Engineer: The target is the ENTH domain of epsin from Dictyostelium discoideum, and the binder is a nanobody.

Target sequence: DAVLNTPEIERKVRDATSNDKWGPSGTQMQEISRASYNYECFPIIMGVIWKRINDPGKFWRHVYKSLLLIDYLVRNGSPQVIRDCRHHTMEIKTLVEFQYIEEEKDVGLSVRERAKQVIDLLQDDQRIKEER

Starting nanobody: EVQLVESGGGLVQPGGSLRLSCAASGFTLSYYEMSWVRQAPGKGLEWIGRINDLGDKDYNPSLKSLVTISRDNSKNTLYLQMNSLRAEDTATYYCAREQYPGGWSGPDLSDLAYWGQGTTVTVSS

This is the structural model for those sequences.
Amino acid sequence: DAVLNTPEIERKVRDATSNDKWGPSGTQMQEISRASYNYECFPIIMGVIWKRINDPGKFWRHVYKSLLLIDYLVRNGSPQVIRDCRHHTMEIKTLVEFQYIEEEKDVGLSVRERAKQVIDLLQDDQRIKEER
Amino acid sequence: EVQLVESGGGLVQPGGSLRLSCAASGFTLSYYEMSWVRQAPGKGLEWIGRINDLGDKDYNPSLKSLVTISRDNSKNTLYLQMNSLRAEDTATYYCAREQYPGGWSGPDLSDLAYWGQGTTVTVSS
Repeated sequence: DAVLNTPEIERKVRDATSNDKWGPSGTQMQEISRASYNYECFPIIMGVIWKRINDPGKFWRHVYKSLLLIDYLVRNGSPQVIRDCRHHTMEIKTLVEFQYIEEEKDVGLSVRERAKQVIDLLQDDQRIKEER
Repeated sequence: EVQLVESGGGLVQPGGSLRLSCAASGFTLSYYEMSWVRQAPGKGLEWIGRINDLGDKDYNPSLKSLVTISRDNSKNTLYLQMNSLRAEDTATYYCAREQYPGGWSGPDLSDLAYWGQGTTVTVSS
């Protein structure tokens, strides 16, 4: 049950970063976190994240939830996540300026705020150690 | 330190209304999914509803017509408005925060990591 094959982990990450109104559950993120230690699953997990973090504005929830999952994985997943995210810092930094308005609401604000939080976490080795 | 302090409980007559407050400290309320949960005397926990960081709301279907969740980000405070109260609504009411942003707590409450001490509402003649 806790062991995921490669097609299953790809689906789990897509579900966790879906356009659904509500975010992924702690159970979903914990399962992905455990899979992040598996050398075959790790690149699949991060590949989906980096693809979705670059999705266009109408899929802002893909972007937003990718940031949520990154935050979780930095705190709870394989240390390789931290190194991989640091190599993609510029992609995260561009999201500080993310702009999208949906039905007259600035939904991009949530993306911008999460991006700032993730960047701050990634730059703070002591905080990451304390969170783990 | 994350802290949640509920207030506004008390004695109210049947049919009455009450607004509960949940003052948050140690974190920015608007970044997290927040829930209200209640526990009637001698009963288990009953999830009331939630508000996500984007302002979307989700309610227990059996309570949906009686309650409204809102928040005031400038005061870092969450609210529960209750109307048409009945004796069965007598309970201790808790606000609670998800451990991580974007979590889904649903009815099983397993993802709620930080709880207040509760405020007691008594609906009685």

Where is the site?

Analyst: It spans the target's loop from K21 to S25 and nearby helical residues, including G26, T27, M29, Y64, Y72 and R114. Numbering is sequential along each chain, with no antibody scheme. The complexes are computed models, so every structure and binding outcome is a prediction rather than a measurement.

Engineer: The first round makes D111H in CDR3. The starting design has no reliable pose, so D111 has no contacts to assign. Is the edit neutral for binding?

Analyst: No, the prediction is that it's probably detrimental. There is still no dependable pose to explain why. The start remains the incumbent, our best so far.

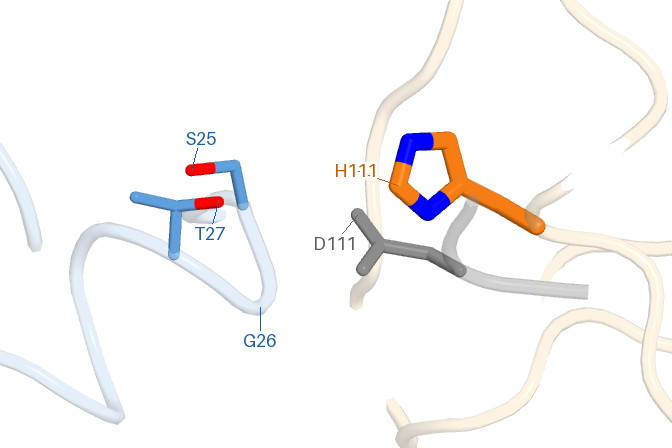
D111H near target S25, G26 and T27, with the old side chain gray, the new orange and the target blue. Here and below, any dashes link polar atoms that lie close in one sampled model; only those that persist from model to model count as bonds in the text.

Engineer: Does E98G+P101E+D111E, in CDR3 of that same unplaced binder, reduce affinity?

Analyst: No, predicted affinity increases, and this becomes the incumbent. E101 forms a salt bridge with target R114, despite the nearby negative charge of target D71. E111 rests on target S25 and hydrogen-bonds to target T27 and the G26 backbone. G98 makes no lasting contact. The glutamates plausibly anchor the loop, though no edit is isolated.

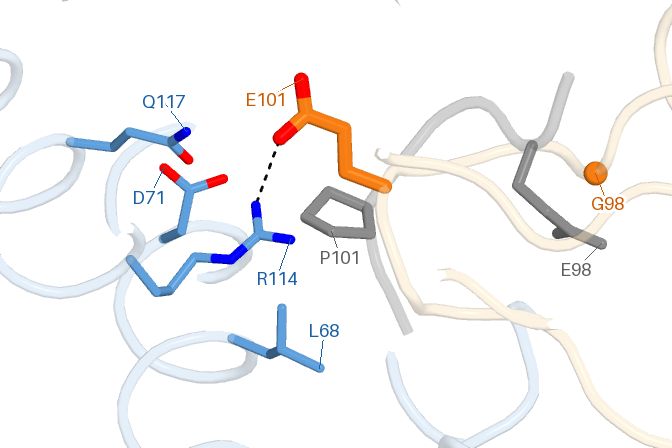
P101E and E98G, with target L68, D71, R114 and Q117.

Engineer: G102 in CDR3 grazes target P24 and L68. Does G102L make the binder less effective?

Analyst: No, it's predicted to be about equally effective, so the incumbent stays. L102 reaches target W60 and Y64, but the pose shifts and binder D53 loses its bonds to target Y64 and R114. Gains and losses may cancel.

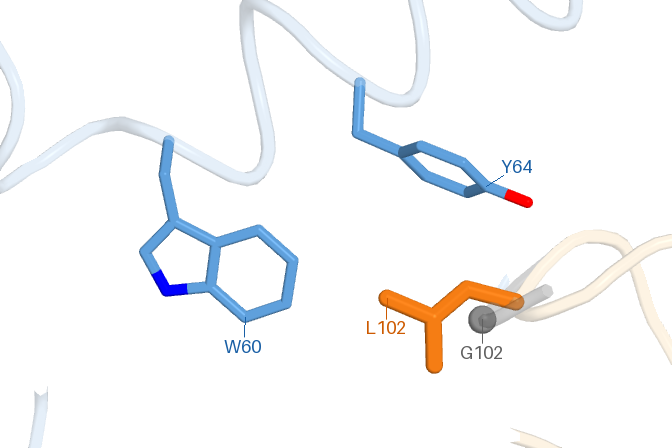
G102L by target W60 and Y64, with the old binder laid onto the new pose.

Engineer: K57 in CDR2 brushes target W22, and W104 in CDR3 bonds backbone to backbone with target P24. If we make K57Y+G102F+W104V, do we lose affinity?

Analyst: Yes, predicted affinity falls, and the edits are dropped. No reliable pose remains, so contacts cannot identify the cause.

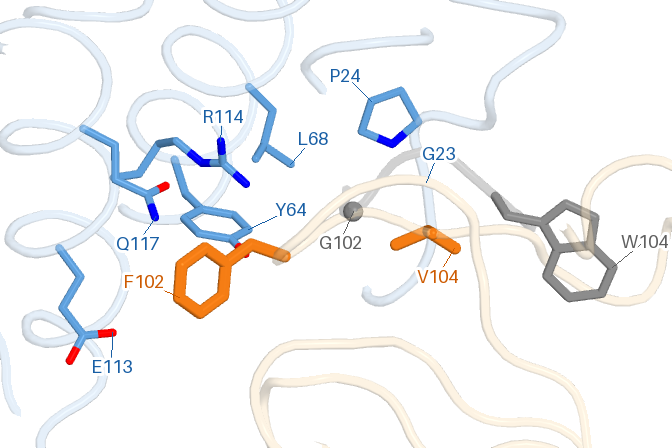
W104V and G102F, with target G23, P24, Y64 and L68.

Engineer: E33 in CDR1 skims target G23, K57 brushes target W22, and E101 pairs with target R114. Is E33V+K57Y+E101Y neutral?

Analyst: No, it's predicted to be detrimental, and the incumbent stands. The pose becomes uncertain. Losing the salt bridge may contribute, but so may either other edit.

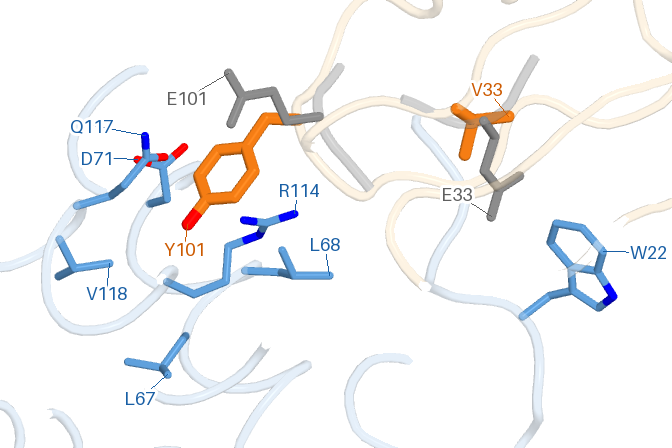
E101Y and E33V, with target W22, D71 and R114.

Engineer: Y31 in CDR1 lightly touches target R114 and Q117. In CDR3, Q99 grazes target G26 and Q30, while Y100 lies against target G26 and Y72. Does Y31L+Q99R+Y100V reduce affinity?

Analyst: No, modelled affinity rises, and all three carry forward. L31 remains a light contact, R99 settles against target G26, and V100 meets target G26, M29 and Y72. Compact valine may fit that largely nonpolar patch better than a ring.

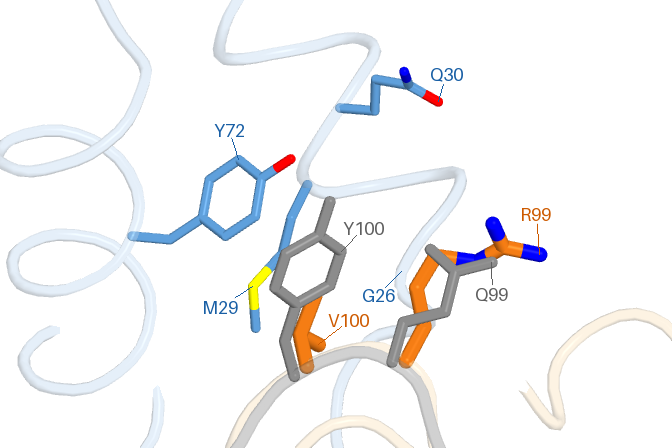
Y100V and Q99R, with target G26, M29, Q30 and Y72.

Engineer: L31H+D58I+V100Y changes two of those positions, plus D58 in CDR2, which rests on target W22. Is the binder less effective?

Analyst: Yes, it's predicted to be far less effective, with no trustworthy pose. The returning tyrosine is one suspect among three. The incumbent stays.

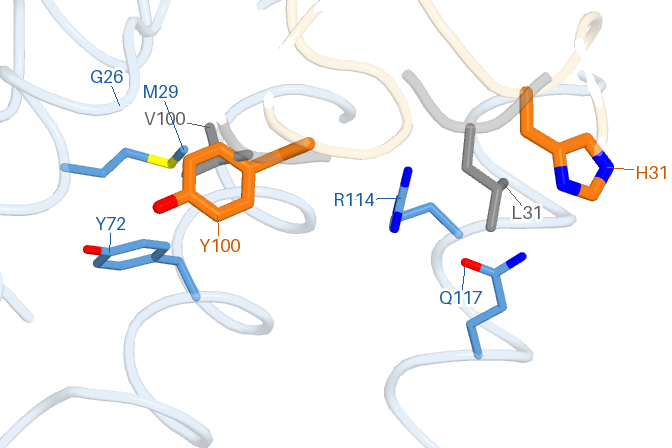
V100Y and L31H, with target G26, M29, Y72 and R114.

Engineer: K57 skims target K21 and W22, E101 pairs with target R114, and E111 bonds to target G26 and T27. With K57T+E101P+E111D, do we lose affinity?

Analyst: Yes, computed affinity falls, so none is kept. All three new residues make only glancing contact. Proline cannot form the salt bridge and D111 misses the hydrogen bonds, which together could explain the loss.

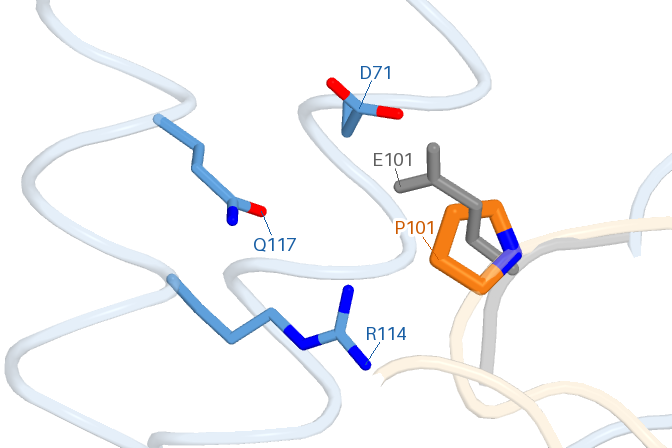
E101P, with target D71, R114 and Q117.

Engineer: L31R+K57T+E111D repeats two of those edits and replaces L31, which grazes target R114 and Q117. Is that neutral?

Analyst: No, it's predicted to hurt, and is discarded. R31 and T57 hardly engage. D111 touches target S25 and bonds to the G26 backbone but misses T27, perhaps because aspartate is shorter. Binder D53 also loses its salt bridge to target R114.

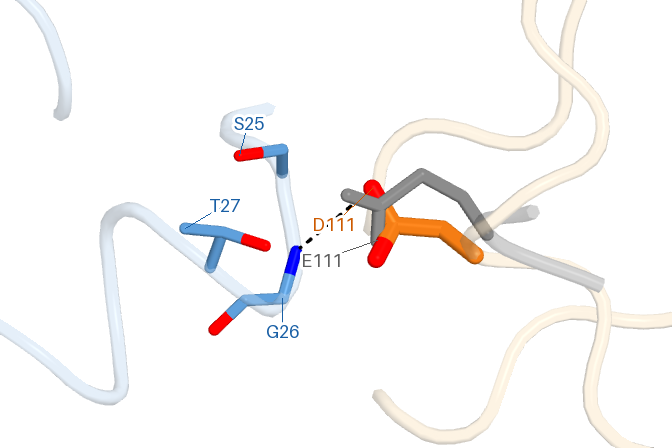
E111D, with target S25, G26 and T27.

Engineer: In CDR2, R50 lies against target W22, and K57 brushes target K21 and W22. Does R50L+K57T reduce affinity?

Analyst: No, predicted affinity increases, giving a new incumbent. L50 still meets target W22, while T57 has no stable contact. Leucine may suit the indole ring, or shedding positive charge near target K21 may help.

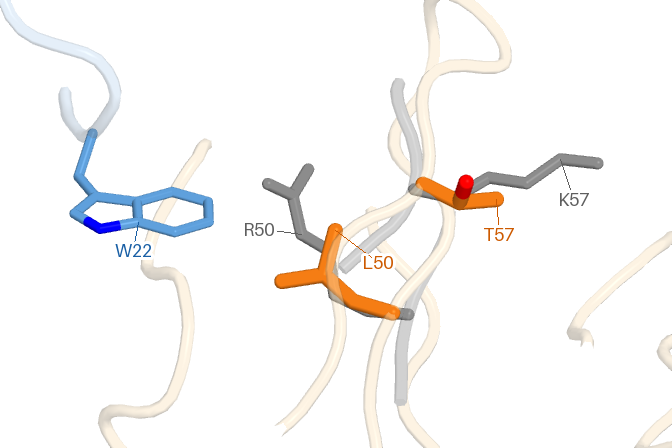
R50L and K57T, with target W22.

Engineer: G103 in CDR3 just reaches target P24 and M29. Does G103A make binding less effective?

Analyst: Yes, less effective in the model, so glycine stays. A103 grazes target P24 and G26, while binder L50 loses target W22 and binder D53 loses its bridge to target R114. Even a methyl group may disturb this loop's shape.

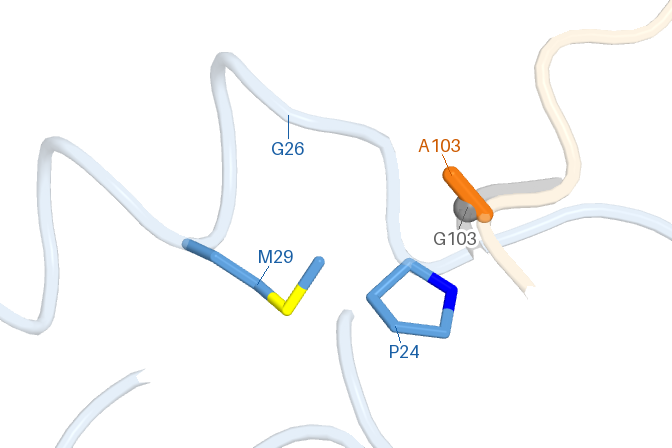
G103A, with target P24, G26 and M29.

Engineer: W104 now contacts target W22, G23, Y64 and K65, with backbone bonds to target G23 and P24. If we make W104Y, do we lose affinity?

Analyst: No, we're predicted to gain it, and Y104 joins the incumbent. It keeps the packing against target W22 and G23 and the P24 bond, while binder L31 gains a backbone hydrogen bond to target R114. The smaller ring touches less but may let the binder seat better.

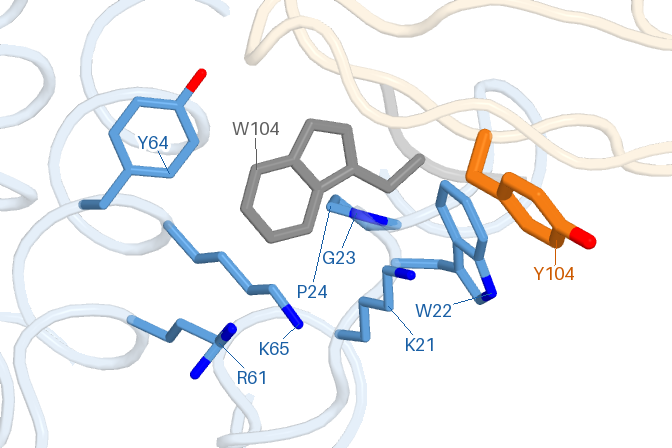
W104Y, with target W22, G23, P24, Y64 and K65.

Engineer: G98 has no persistent contact, V100 meets target G26, M29 and Y72, and Y104 holds the target loop. Is G98P+V100Y+Y104W neutral?

Analyst: No, it's predicted to be highly detrimental, and the incumbent holds. The pose moves: Y100 retains only target Y72, W104 spreads onto target W60, R61, Y64 and K65, and P98 stays unengaged. The larger rings may displace the loop, though proline could also distort it.

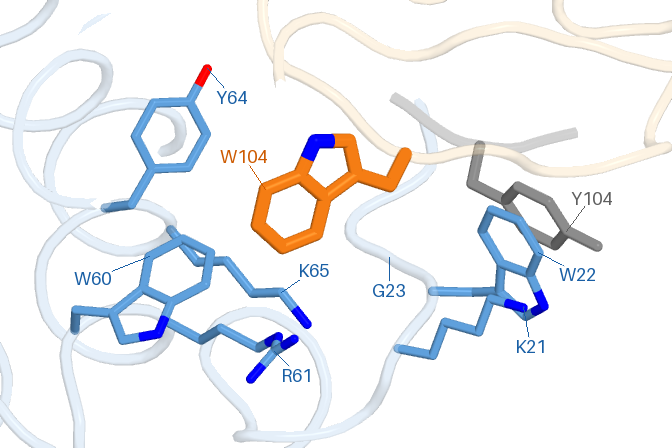
Y104W, with target W22, W60, R61, Y64 and K65.

Engineer: E111 hydrogen-bonds to the backbone of target G26 and T27, and to the T27 side chain. Does E111L reduce affinity?

Analyst: Yes, predicted affinity drops sharply, so glutamate stays. L111 finds no lasting contact, and binder R99 loses its hold on target G26 and T27. A carboxylate suits exposed backbone amides at the start of a helix, which is probably what leucine cannot replace.

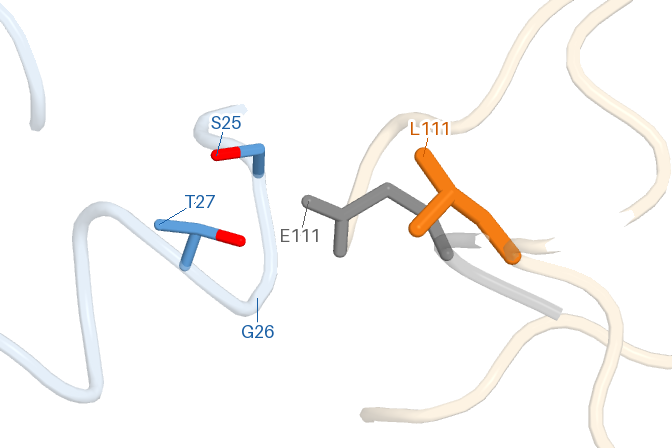
E111L, with target S25, G26 and T27.

Engineer: V100 sits against target G26, M29 and Y72. Does V100Y alone make the binder less effective?

Analyst: Yes, far less effective by prediction, so valine stays. Y100 keeps those contacts and even adds hydrogen bonds to the target backbone from P24 to G26. However, binder N52 and D56 lose target W22, and binder L31 loses its bond to target R114. Accommodating the ring seems to compromise the fit elsewhere.

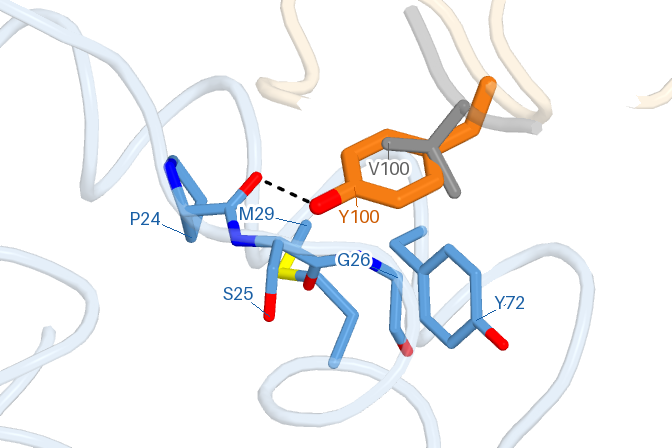
V100Y, with target P24, S25, G26, M29 and Y72.

Engineer: V100 occupies that patch, Y104 lines target W22 to P24, and E111 bonds to target G26 and T27. With V100Y+Y104G+E111D, do we lose affinity?

Analyst: Yes, computed affinity falls steeply, and the incumbent stays. Y100 leaves target Y72, G104 offers only a backbone bond to target G23, and D111 misses target T27. V100Y alone is already costly, so the others' share is unclear.

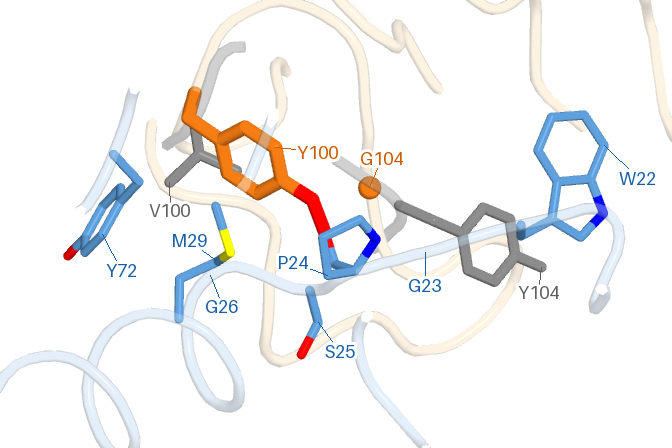
V100Y and Y104G, with target W22, G23, P24, M29 and Y72.

Engineer: L31 bonds through its backbone to target R114, and T57 now brushes target W22. Is L31E+T57E neutral?

Analyst: No, a large loss is predicted, and neither is kept. E31 bonds to target Q117 instead, and E57 only skims target K21 and W22. Binder N52 loses target W22, and binder R99 loses its bonds to target T27 and Q30. The added charges may pull the interface out of register, despite some new contacts.

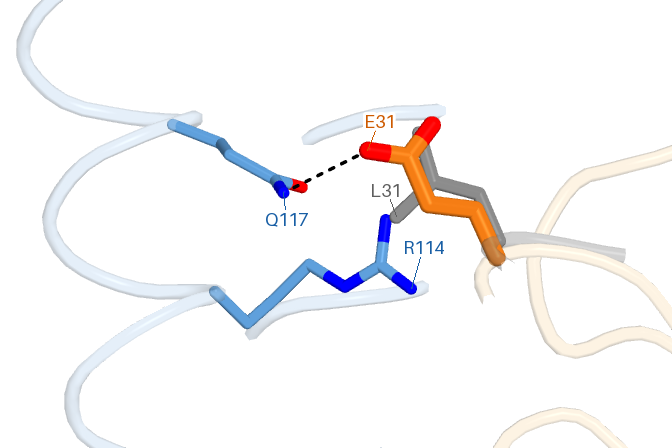
L31E, with target R114 and Q117.

Engineer: Which design is best overall?

Analyst: The incumbent from round twelve, carrying Y31L+R50L+K57T+E98G+Q99R+Y100V+P101E+W104Y+D111E. It's predicted to bind far better than the start, with a confidently modelled interface.

Its sequence: EVQLVESGGGLVQPGGSLRLSCAASGFTLSLYEMSWVRQAPGKGLEWIGLINDLGDTDYNPSLKSLVTISRDNSKNTLYLQMNSLRAEDTATYYCARGRVEGGYSGPDLSELAYWGQGTTVTVSS

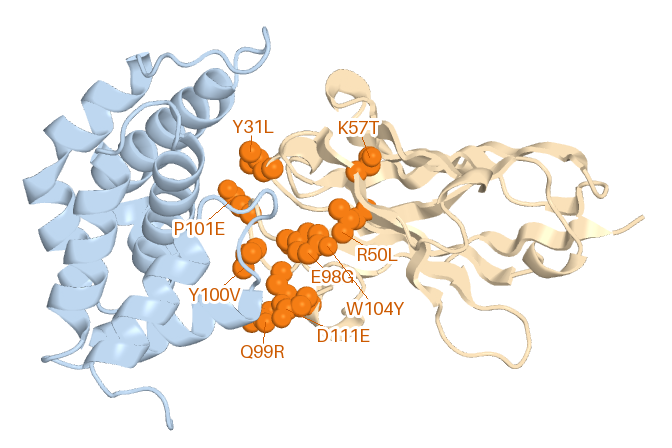
The final complex, with the target pale blue, the binder pale orange and side chains that differ from the start as orange spheres.

Engineer: What does this target want from a binder?

Analyst: The predictions favor a CDR3 with glutamate at 111 to hydrogen-bond to target G26 and T27, compact valine at 100 against target M29 and Y72, glycine at 103, and tyrosine over tryptophan at 104 beside target W22. Single edits support each of these.

With less direct evidence, they favor acidic binder residues at 53 and 101 for target R114, and binder R99 bonding to target T27 and Q30. In CDR2, N52, D56 and D58 surround target W22, while nonpolar L54 covers target W60 and Y64.

They disfavor tyrosine at binder position 100, leucine at 111, alanine at 103, and glutamates at 31 and 57 together. Extra local contact is not expected to help when it costs the fit elsewhere.